# Fitting an antibody to a bacterial single-stranded DNA-binding protein

The site on this bacterial single-stranded DNA-binding protein poses a problem of mixed chemistry. Arginines and lysines lie among aspartates, exposed backbone and nonpolar patches, so a binder must accommodate both kinds of charge while fitting closely against strands, loops and a helix.

Target: MNNITNDCRFLGRLVSDPNLIKTKNDVDLVTFTLAIPEYRKERTGEKKRNVSYFDFEAWDTGATTIAKYSRKGDEIFVHASARPNNWTDKAGRKNYQVKFRVKEFKLFNYHSDDKETGDTQEEEVTQEEFNTV

Starting antibody Fv: VH: QVQLQQSGAELMKPGASVKISCKSTGYNFATYNMEWIKQRPGHGLEWIGEILPLFDRTNYNEKFKGKATFTADTSSNTAYMQLSSLTFEDSAVYYCARNLLPPPGSGGPYWGQGTSVTVSS VL: DIVMTQSPSSLSASLGGRVTITCKASQDIIPFLGWYQHRPGKGPRLLIHYANMLRPGIPSRFSGGGSGRDYSFNISNLEPEDIATYYCLQGDRRNTFGGGTKLEIK

Backbone model:
Amino acid sequence: MNNITNDCRFLGRLVSDPNLIKTKNDVDLVTFTLAIPEYRKERTGEKKRNVSYFDFEAWDTGATTIAKYSRKGDEIFVHASARPNNWTDKAGRKNYQVKFRVKEFKLFNYHSDDKETGDTQEEEVTQEEFNTV
Amino acid sequence: QVQLQQSGAELMKPGASVKISCKSTGYNFATYNMEWIKQRPGHGLEWIGEILPLFDRTNYNEKFKGKATFTADTSSNTAYMQLSSLTFEDSAVYYCARNLLPPPGSGGPYWGQGTSVTVSS
Amino acid sequence: DIVMTQSPSSLSASLGGRVTITCKASQDIIPFLGWYQHRPGKGPRLLIHYANMLRPGIPSRFSGGGSGRDYSFNISNLEPEDIATYYCLQGDRRNTFGGGTKLEIK
Repeated sequence: MNNITNDCRFLGRLVSDPNLIKTKNDVDLVTFTLAIPEYRKERTGEKKRNVSYFDFEAWDTGATTIAKYSRKGDEIFVHASARPNNWTDKAGRKNYQVKFRVKEFKLFNYHSDDKETGDTQEEEVTQEEFNTV
Repeated sequence: QVQLQQSGAELMKPGASVKISCKSTGYNFATYNMEWIKQRPGHGLEWIGEILPLFDRTNYNEKFKGKATFTADTSSNTAYMQLSSLTFEDSAVYYCARNLLPPPGSGGPYWGQGTSVTVSS
Repeated sequence: DIVMTQSPSSLSASLGGRVTITCKASQDIIPFLGWYQHRPGKGPRLLIHYANMLRPGIPSRFSGGGSGRDYSFNISNLEPEDIATYYCLQGDRRNTFGGGTKLEIK
């Protein structure tokens, strides 16, 4: 469990609602993309903001938790492993990509309680224990 | 093909309630939010809120809390919006929609055809 | 909720001309900003998403830009089909339309 050689951390915002799927073996899988801001200094000395997009997957109870309590725009902190996502396309060209498998996560946004109370939607941080998936 | 089919026009009296349906085909109804939008002439488009059918999770625009109520029936792939205590200000065209602001490479947005609600004495 | 202030509320321009519409958000919403076209008798149509990305099949005479709280939308080489009301939409966790801009061709 102590894998320091493949340990990635991201703080980003969901670009869309998470995509929850059940596999053939009745296992929950969620996929989602995070918008991750980067700041870099232009040659003029000005600070510029760029947004990178990375893809993530989470499994089992982590999948259902993310799907239930997250929506587009929500912030999430993720510990992940980088995984190869390689294939050969129809033209025979080899494609080398990376996908991130969630090991642990923390949700910062209010969870789903609108239906039962009619209370206000607040931007409060939802505290979750880190879950290994 | 993703398709959203809404119920027909409604003529209502003040103080009544109305329920608008939105039947979905072409995608997994339970796992995507259904959005509801109001278009009143002269007032533009307003987001009313959304429901995620799988978890019965609702998210309302504060302006419409107490006015609009969302439900979903996964056995018929149909979302519903009920408007209560109707007033003349509720006269509008109401849309259901999916994926209002899609990410790059994603399909949509998908809009229903609209349901006209007219409130008059 | 995030407030979207869209201006102008209406404008009139000549065929072949150029117009600019702006939206200001009450807080930073990057990248969750899109631009919708609503023509009479038609359903709403998304032209631009994520501030500056043109949706497939949308002519390049439409463009968008901005970041943070300040966003702009441009139509160049105006055509008669561009007569519509245009809306910005922020999608940061919740959704908010701007007040709209009615475009007429004189």

Antibody residues are marked HC (heavy chain) or LC (light chain), and unmarked residues belong to the target. Numbering is sequential along each chain. Every structure and outcome here is computed, and none has been checked by experiment. Each round makes one change to the reference, the best design so far.

## Polar contacts around K72 and D17

Round 1 makes the change LC R93→N, which is predicted to weaken binding greatly. The CDR-L3 arginine hydrogen-bonds to the backbone of K72 and G73 and lies against G73 and D74, despite the like charge of R13 nearby. With asparagine, the model cannot place the antibody reliably. Length or positive charge may matter beside the acidic D74.

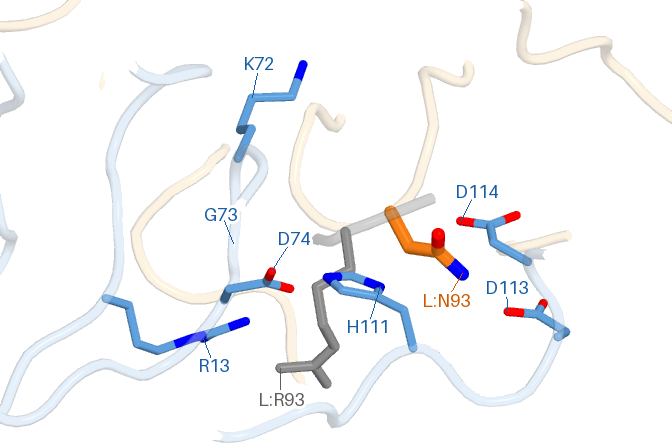
LC R93→N near R13, K72, G73 and D74, with the old side chain gray, the new one orange and target residues blue. These views use one predicted model apiece and draw its polar contacts as dashes; the description keeps to bonds found in a majority of the models.

In round 2, HC R57→E ranks far worse. This CDR-H2 arginine hydrogen-bonds to the backbone of K68 and S70, close to the positive R71. Glutamate might seem a natural partner for R71, but it cannot donate hydrogen bonds to backbone carbonyls, which may explain why no dependable complex emerges.

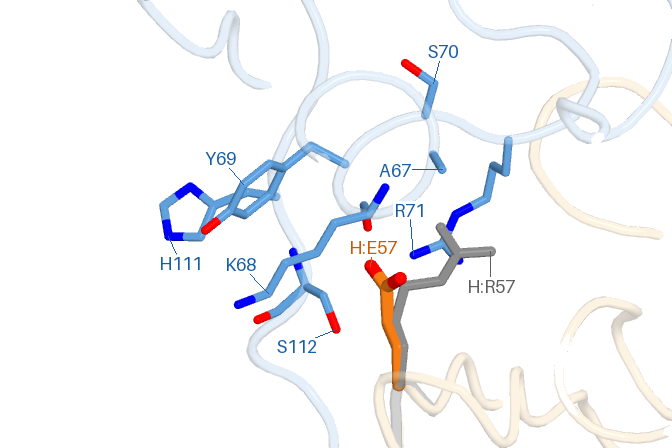
HC R57→E laid onto the earlier design's pose, near K68, S70 and R71.

Round 3 tries LC R93→K, and the ranking is essentially unchanged. Lysine keeps the backbone bond with K72 and touches G73 and N109, giving up the G73 hydrogen bond and D74 contact but escaping R13. Together with round 1, this suggests that a long, positive side chain is what counts. Arginine stays.

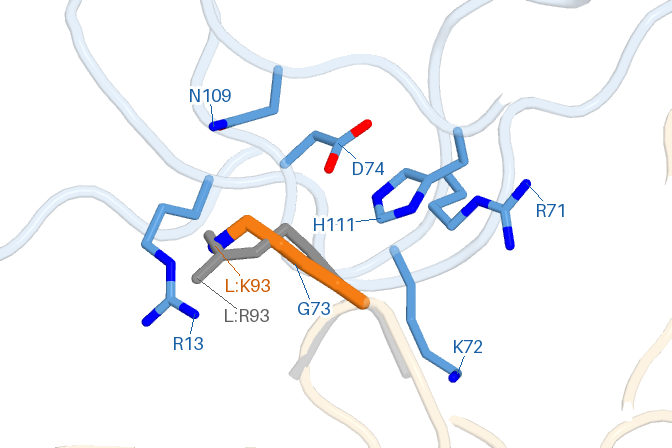
LC R93→K beside K72, G73, D74 and N109.

HC N33→S, in round 4, is predicted to weaken binding. The CDR-H1 asparagine hydrogen-bonds to D17, and without it the antibody's placement becomes uncertain. Serine may be too short to reach the carboxylate.

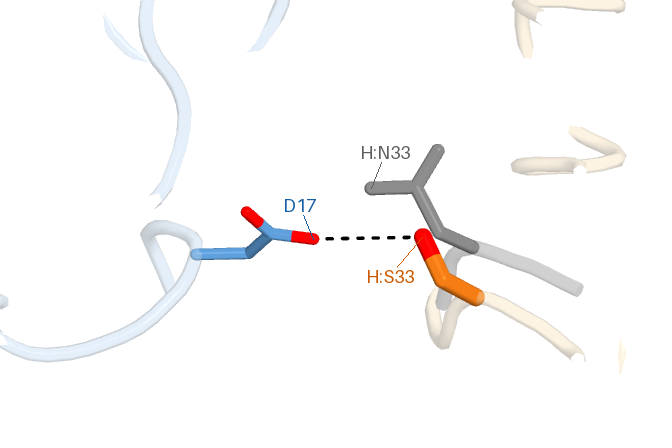
HC N33→S facing D17.

## The surface around Y53

Round 5 introduces LC Y50→V, which ranks better and becomes the reference. The CDR-L2 tyrosine hydrogen-bonds to the V15 backbone and touches V15 and Y53, whereas valine touches only Y53. Elsewhere, HC Y32 gains contact with N19 and HC P103 with T33, while LC I30 loses a backbone bond to R13 and LC R93 leaves D74. The smaller side chain may let the heavy chain settle closer.

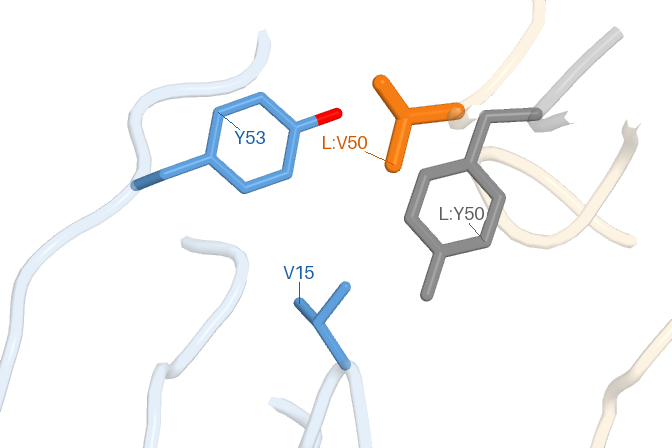
LC Y50→V against V15 and Y53.

With LC P31→Y in round 6, predicted binding weakens sharply. The CDR-L1 proline rests against A35 and Y53, and tyrosine trades Y53 for V51. K72 also loses its contact with LC F32 and its hydrogen bond to the LC G91 backbone. The large ring probably disturbs a loop that proline holds in shape.

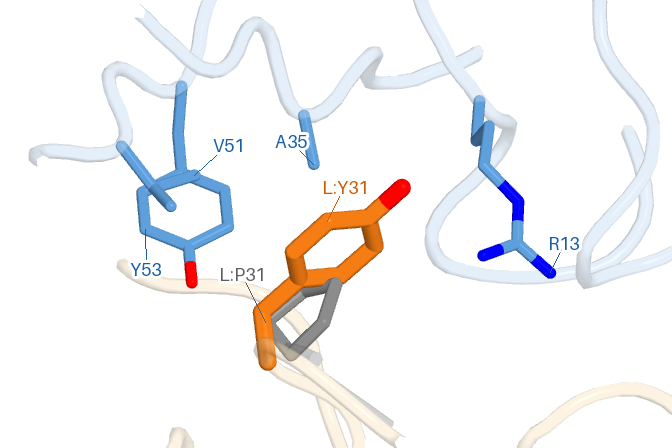
LC P31→Y among A35, V51 and Y53.

## L20 and the neighboring helix

Round 7 brings HC T31→S, which is predicted to strengthen binding and is carried forward. Serine keeps threonine's hydrogen bond to the L20 backbone but drops its nonpolar contact with L20. HC L54 now meets that leucine, although LC R93 loses its backbone bond with K72. The hydroxyl appears to be the useful part, and removing the methyl may allow a better fit.

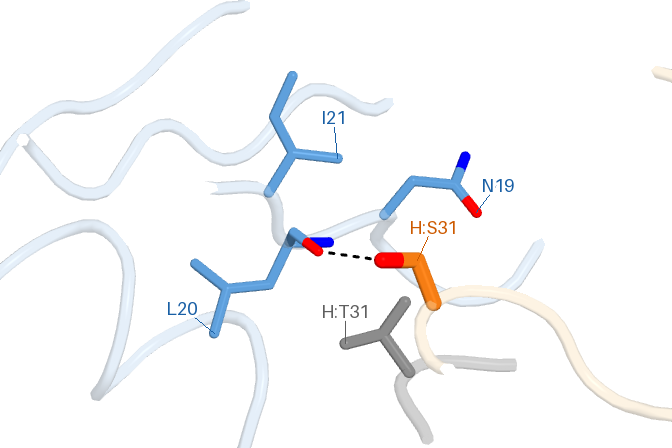
HC T31→S beside N19, L20 and I21.

HC F55→I ranks far worse in round 8. Phenylalanine in CDR-H2 covers the helical residues A67 and K68, while isoleucine only grazes A67. A hydrogen bond gained between HC R57 and the S70 backbone does not compensate. The ring's reach and flat face seem to matter beyond hydrophobicity alone.

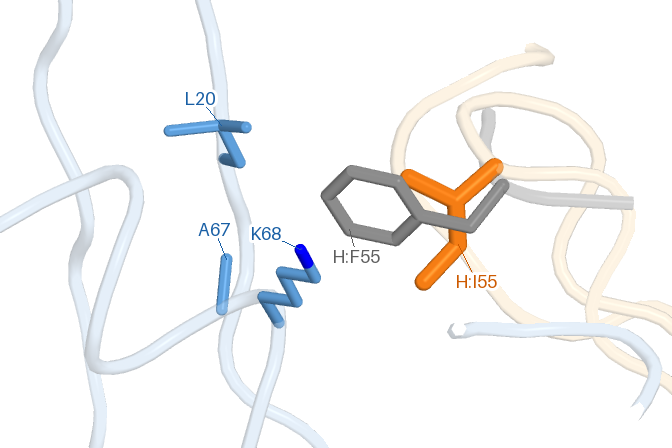
HC F55→I opposite A67 and K68.

## Y53 and R49

The change in round 9, HC P104→I, is predicted to weaken binding severely. Proline in CDR-H3 sits against Y53, and the isoleucine variant yields no trustworthy arrangement. Both residues are nonpolar, so proline's compact ring or its restraint of the backbone is the likely difference.

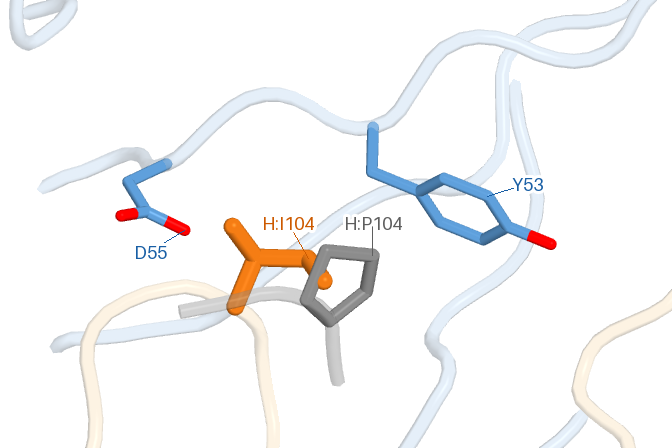
HC P104→I near Y53 and D55.

Round 10 tests LC I30→T, which ranks about level with the reference and is not kept. Both side chains lie against R49, and LC R93 regains its backbone bond with K72. Either branched residue seems adequate here.

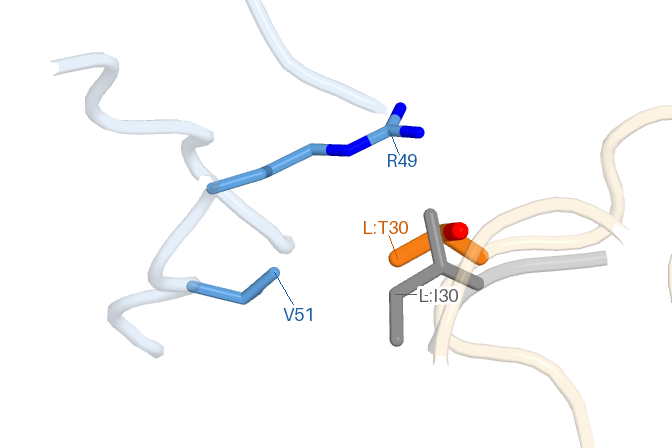
LC I30→T beside R49 and V51.

## The stretch from R13 to L20

In round 11, HC R57→K ranks worse. In the current reference, arginine forms a salt bridge with D17, hydrogen-bonds to the K68 backbone and lies against R71. Lysine retains the K68 bond and the unfavorable charge near R71, but loses the bridge and the close fit. Like charges also meet between HC E35 and D17 and between LC R93 and R71. Arginine's broad guanidinium group apparently serves several partners in a way that neither lysine nor glutamate can.

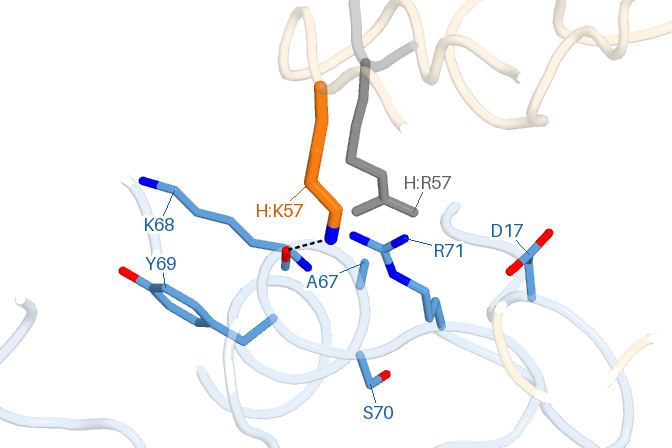
HC R57→K among D17, K68 and R71.

Round 12 makes LC F32→W, and binding is predicted to weaken. The CDR-L1 phenylalanine nestles among R13, L14, V15, K72 and G73, of which tryptophan keeps only V15. The antibody shifts, separating LC D28 and LC I30 from R49, and HC P103 from S16. The larger ring probably overfills the space.

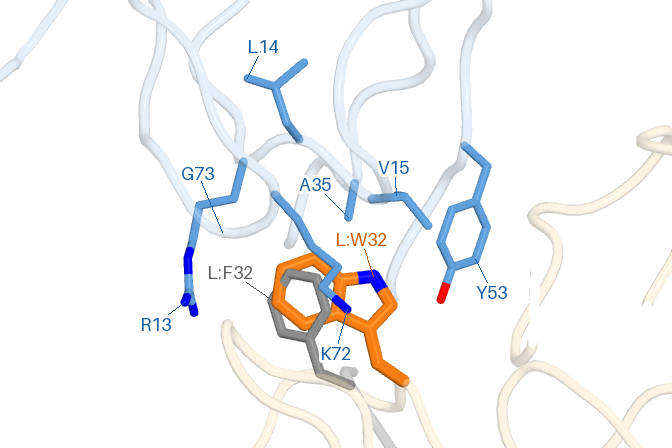
LC F32→W among R13, L14, V15, K72 and G73.

HC S31→K, in round 13, ranks far worse. Serine hydrogen-bonds to the L20 backbone, while lysine leaves the binding arrangement unresolved. Since threonine also makes that bond, the position appears suited to a short hydroxyl side chain.

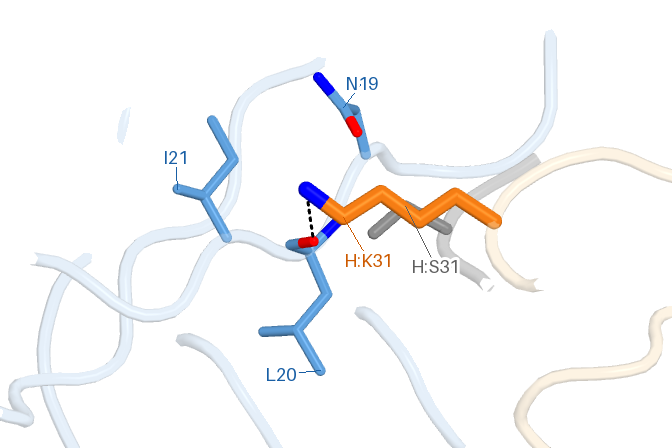
HC S31→K near N19, L20 and I21.

## K72 and V15

Round 14 introduces LC N95→Y, which is predicted to strengthen binding and becomes the reference. The CDR-L3 asparagine hydrogen-bonds to K72, whereas tyrosine lies against it. K72 leaves LC F32 and LC G91, gaining a salt bridge with HC E50 and a hydrogen bond to the LC R93 backbone. The HC S31 backbone also bonds to N19. The ring may support lysine's hydrocarbon stem while its charged tip finds the glutamate.

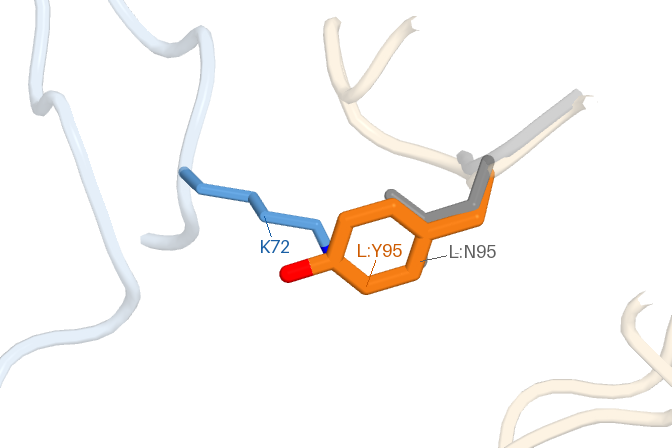
LC N95→Y beside K72.

In round 15, HC L101→F ranks worse. The CDR-H3 leucine makes no lasting target contact. Phenylalanine reaches V15, and LC P31 reaches V51, but the HC S31 bond to N19 and the LC F32 contact with G73 disappear. The extra bulk seems to displace more useful interactions.

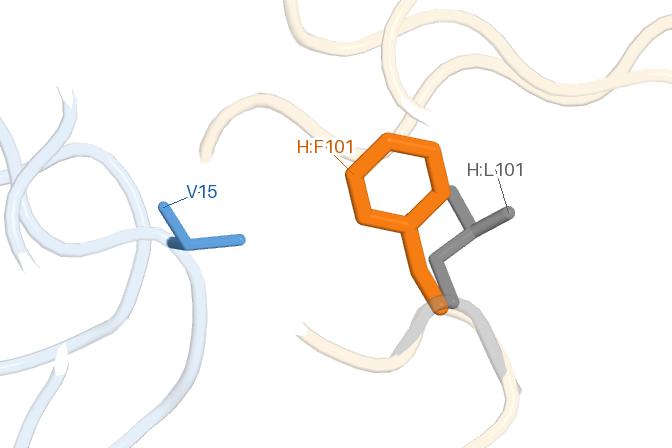
HC L101→F near V15.

## What the target wants

The best design comes from round 14 and combines LC Y50→V, HC T31→S and LC N95→Y. It ranks far better than the start, although confidence in its predicted interface is only moderate.

Best design: VH: QVQLQQSGAELMKPGASVKISCKSTGYNFASYNMEWIKQRPGHGLEWIGEILPLFDRTNYNEKFKGKATFTADTSSNTAYMQLSSLTFEDSAVYYCARNLLPPPGSGGPYWGQGTSVTVSS VL: DIVMTQSPSSLSASLGGRVTITCKASQDIIPFLGWYQHRPGKGPRLLIHVANMLRPGIPSRFSGGGSGRDYSFNISNLEPEDIATYYCLQGDRRYTFGGGTKLEIK

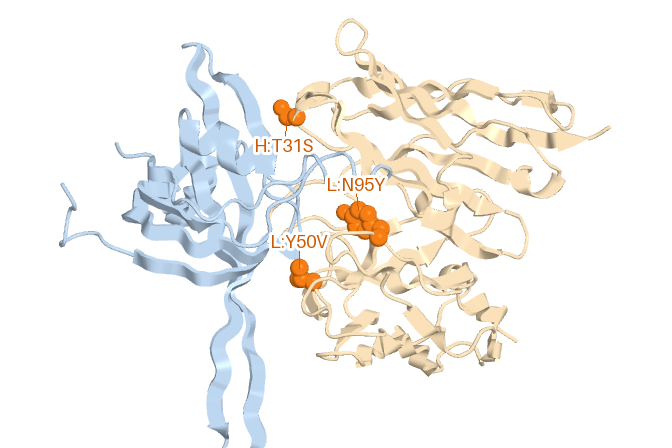
The whole final complex, with the target pale blue, the binder pale orange and side chains that differ from the start as orange spheres.

The predictions favor closely fitted rings: phenylalanine at HC 55 against A67 and K68, phenylalanine at LC 32 beside R13 to V15, and tyrosine at LC 95 along K72. Around Y53, they favor compact residues, with prolines at LC 31 and HC 104 and valine at LC 50.

The preferred polar partners are serine at HC 31 for the L20 backbone, asparagine at HC 33 and arginine at HC 57 for D17, and a long, positive residue at LC 93 near D74. HC E50, LC D28 and LC D92 form modelled salt bridges with K72, R49 and R13, respectively, though none is tested by a change.

The predictions disfavor extra bulk at HC 31, HC 101, LC 31 and LC 32, and shorter side chains at HC 33, HC 55 and LC 93. They also caution against replacing an arginine merely because a like charge is close, since its other contacts may be worth more.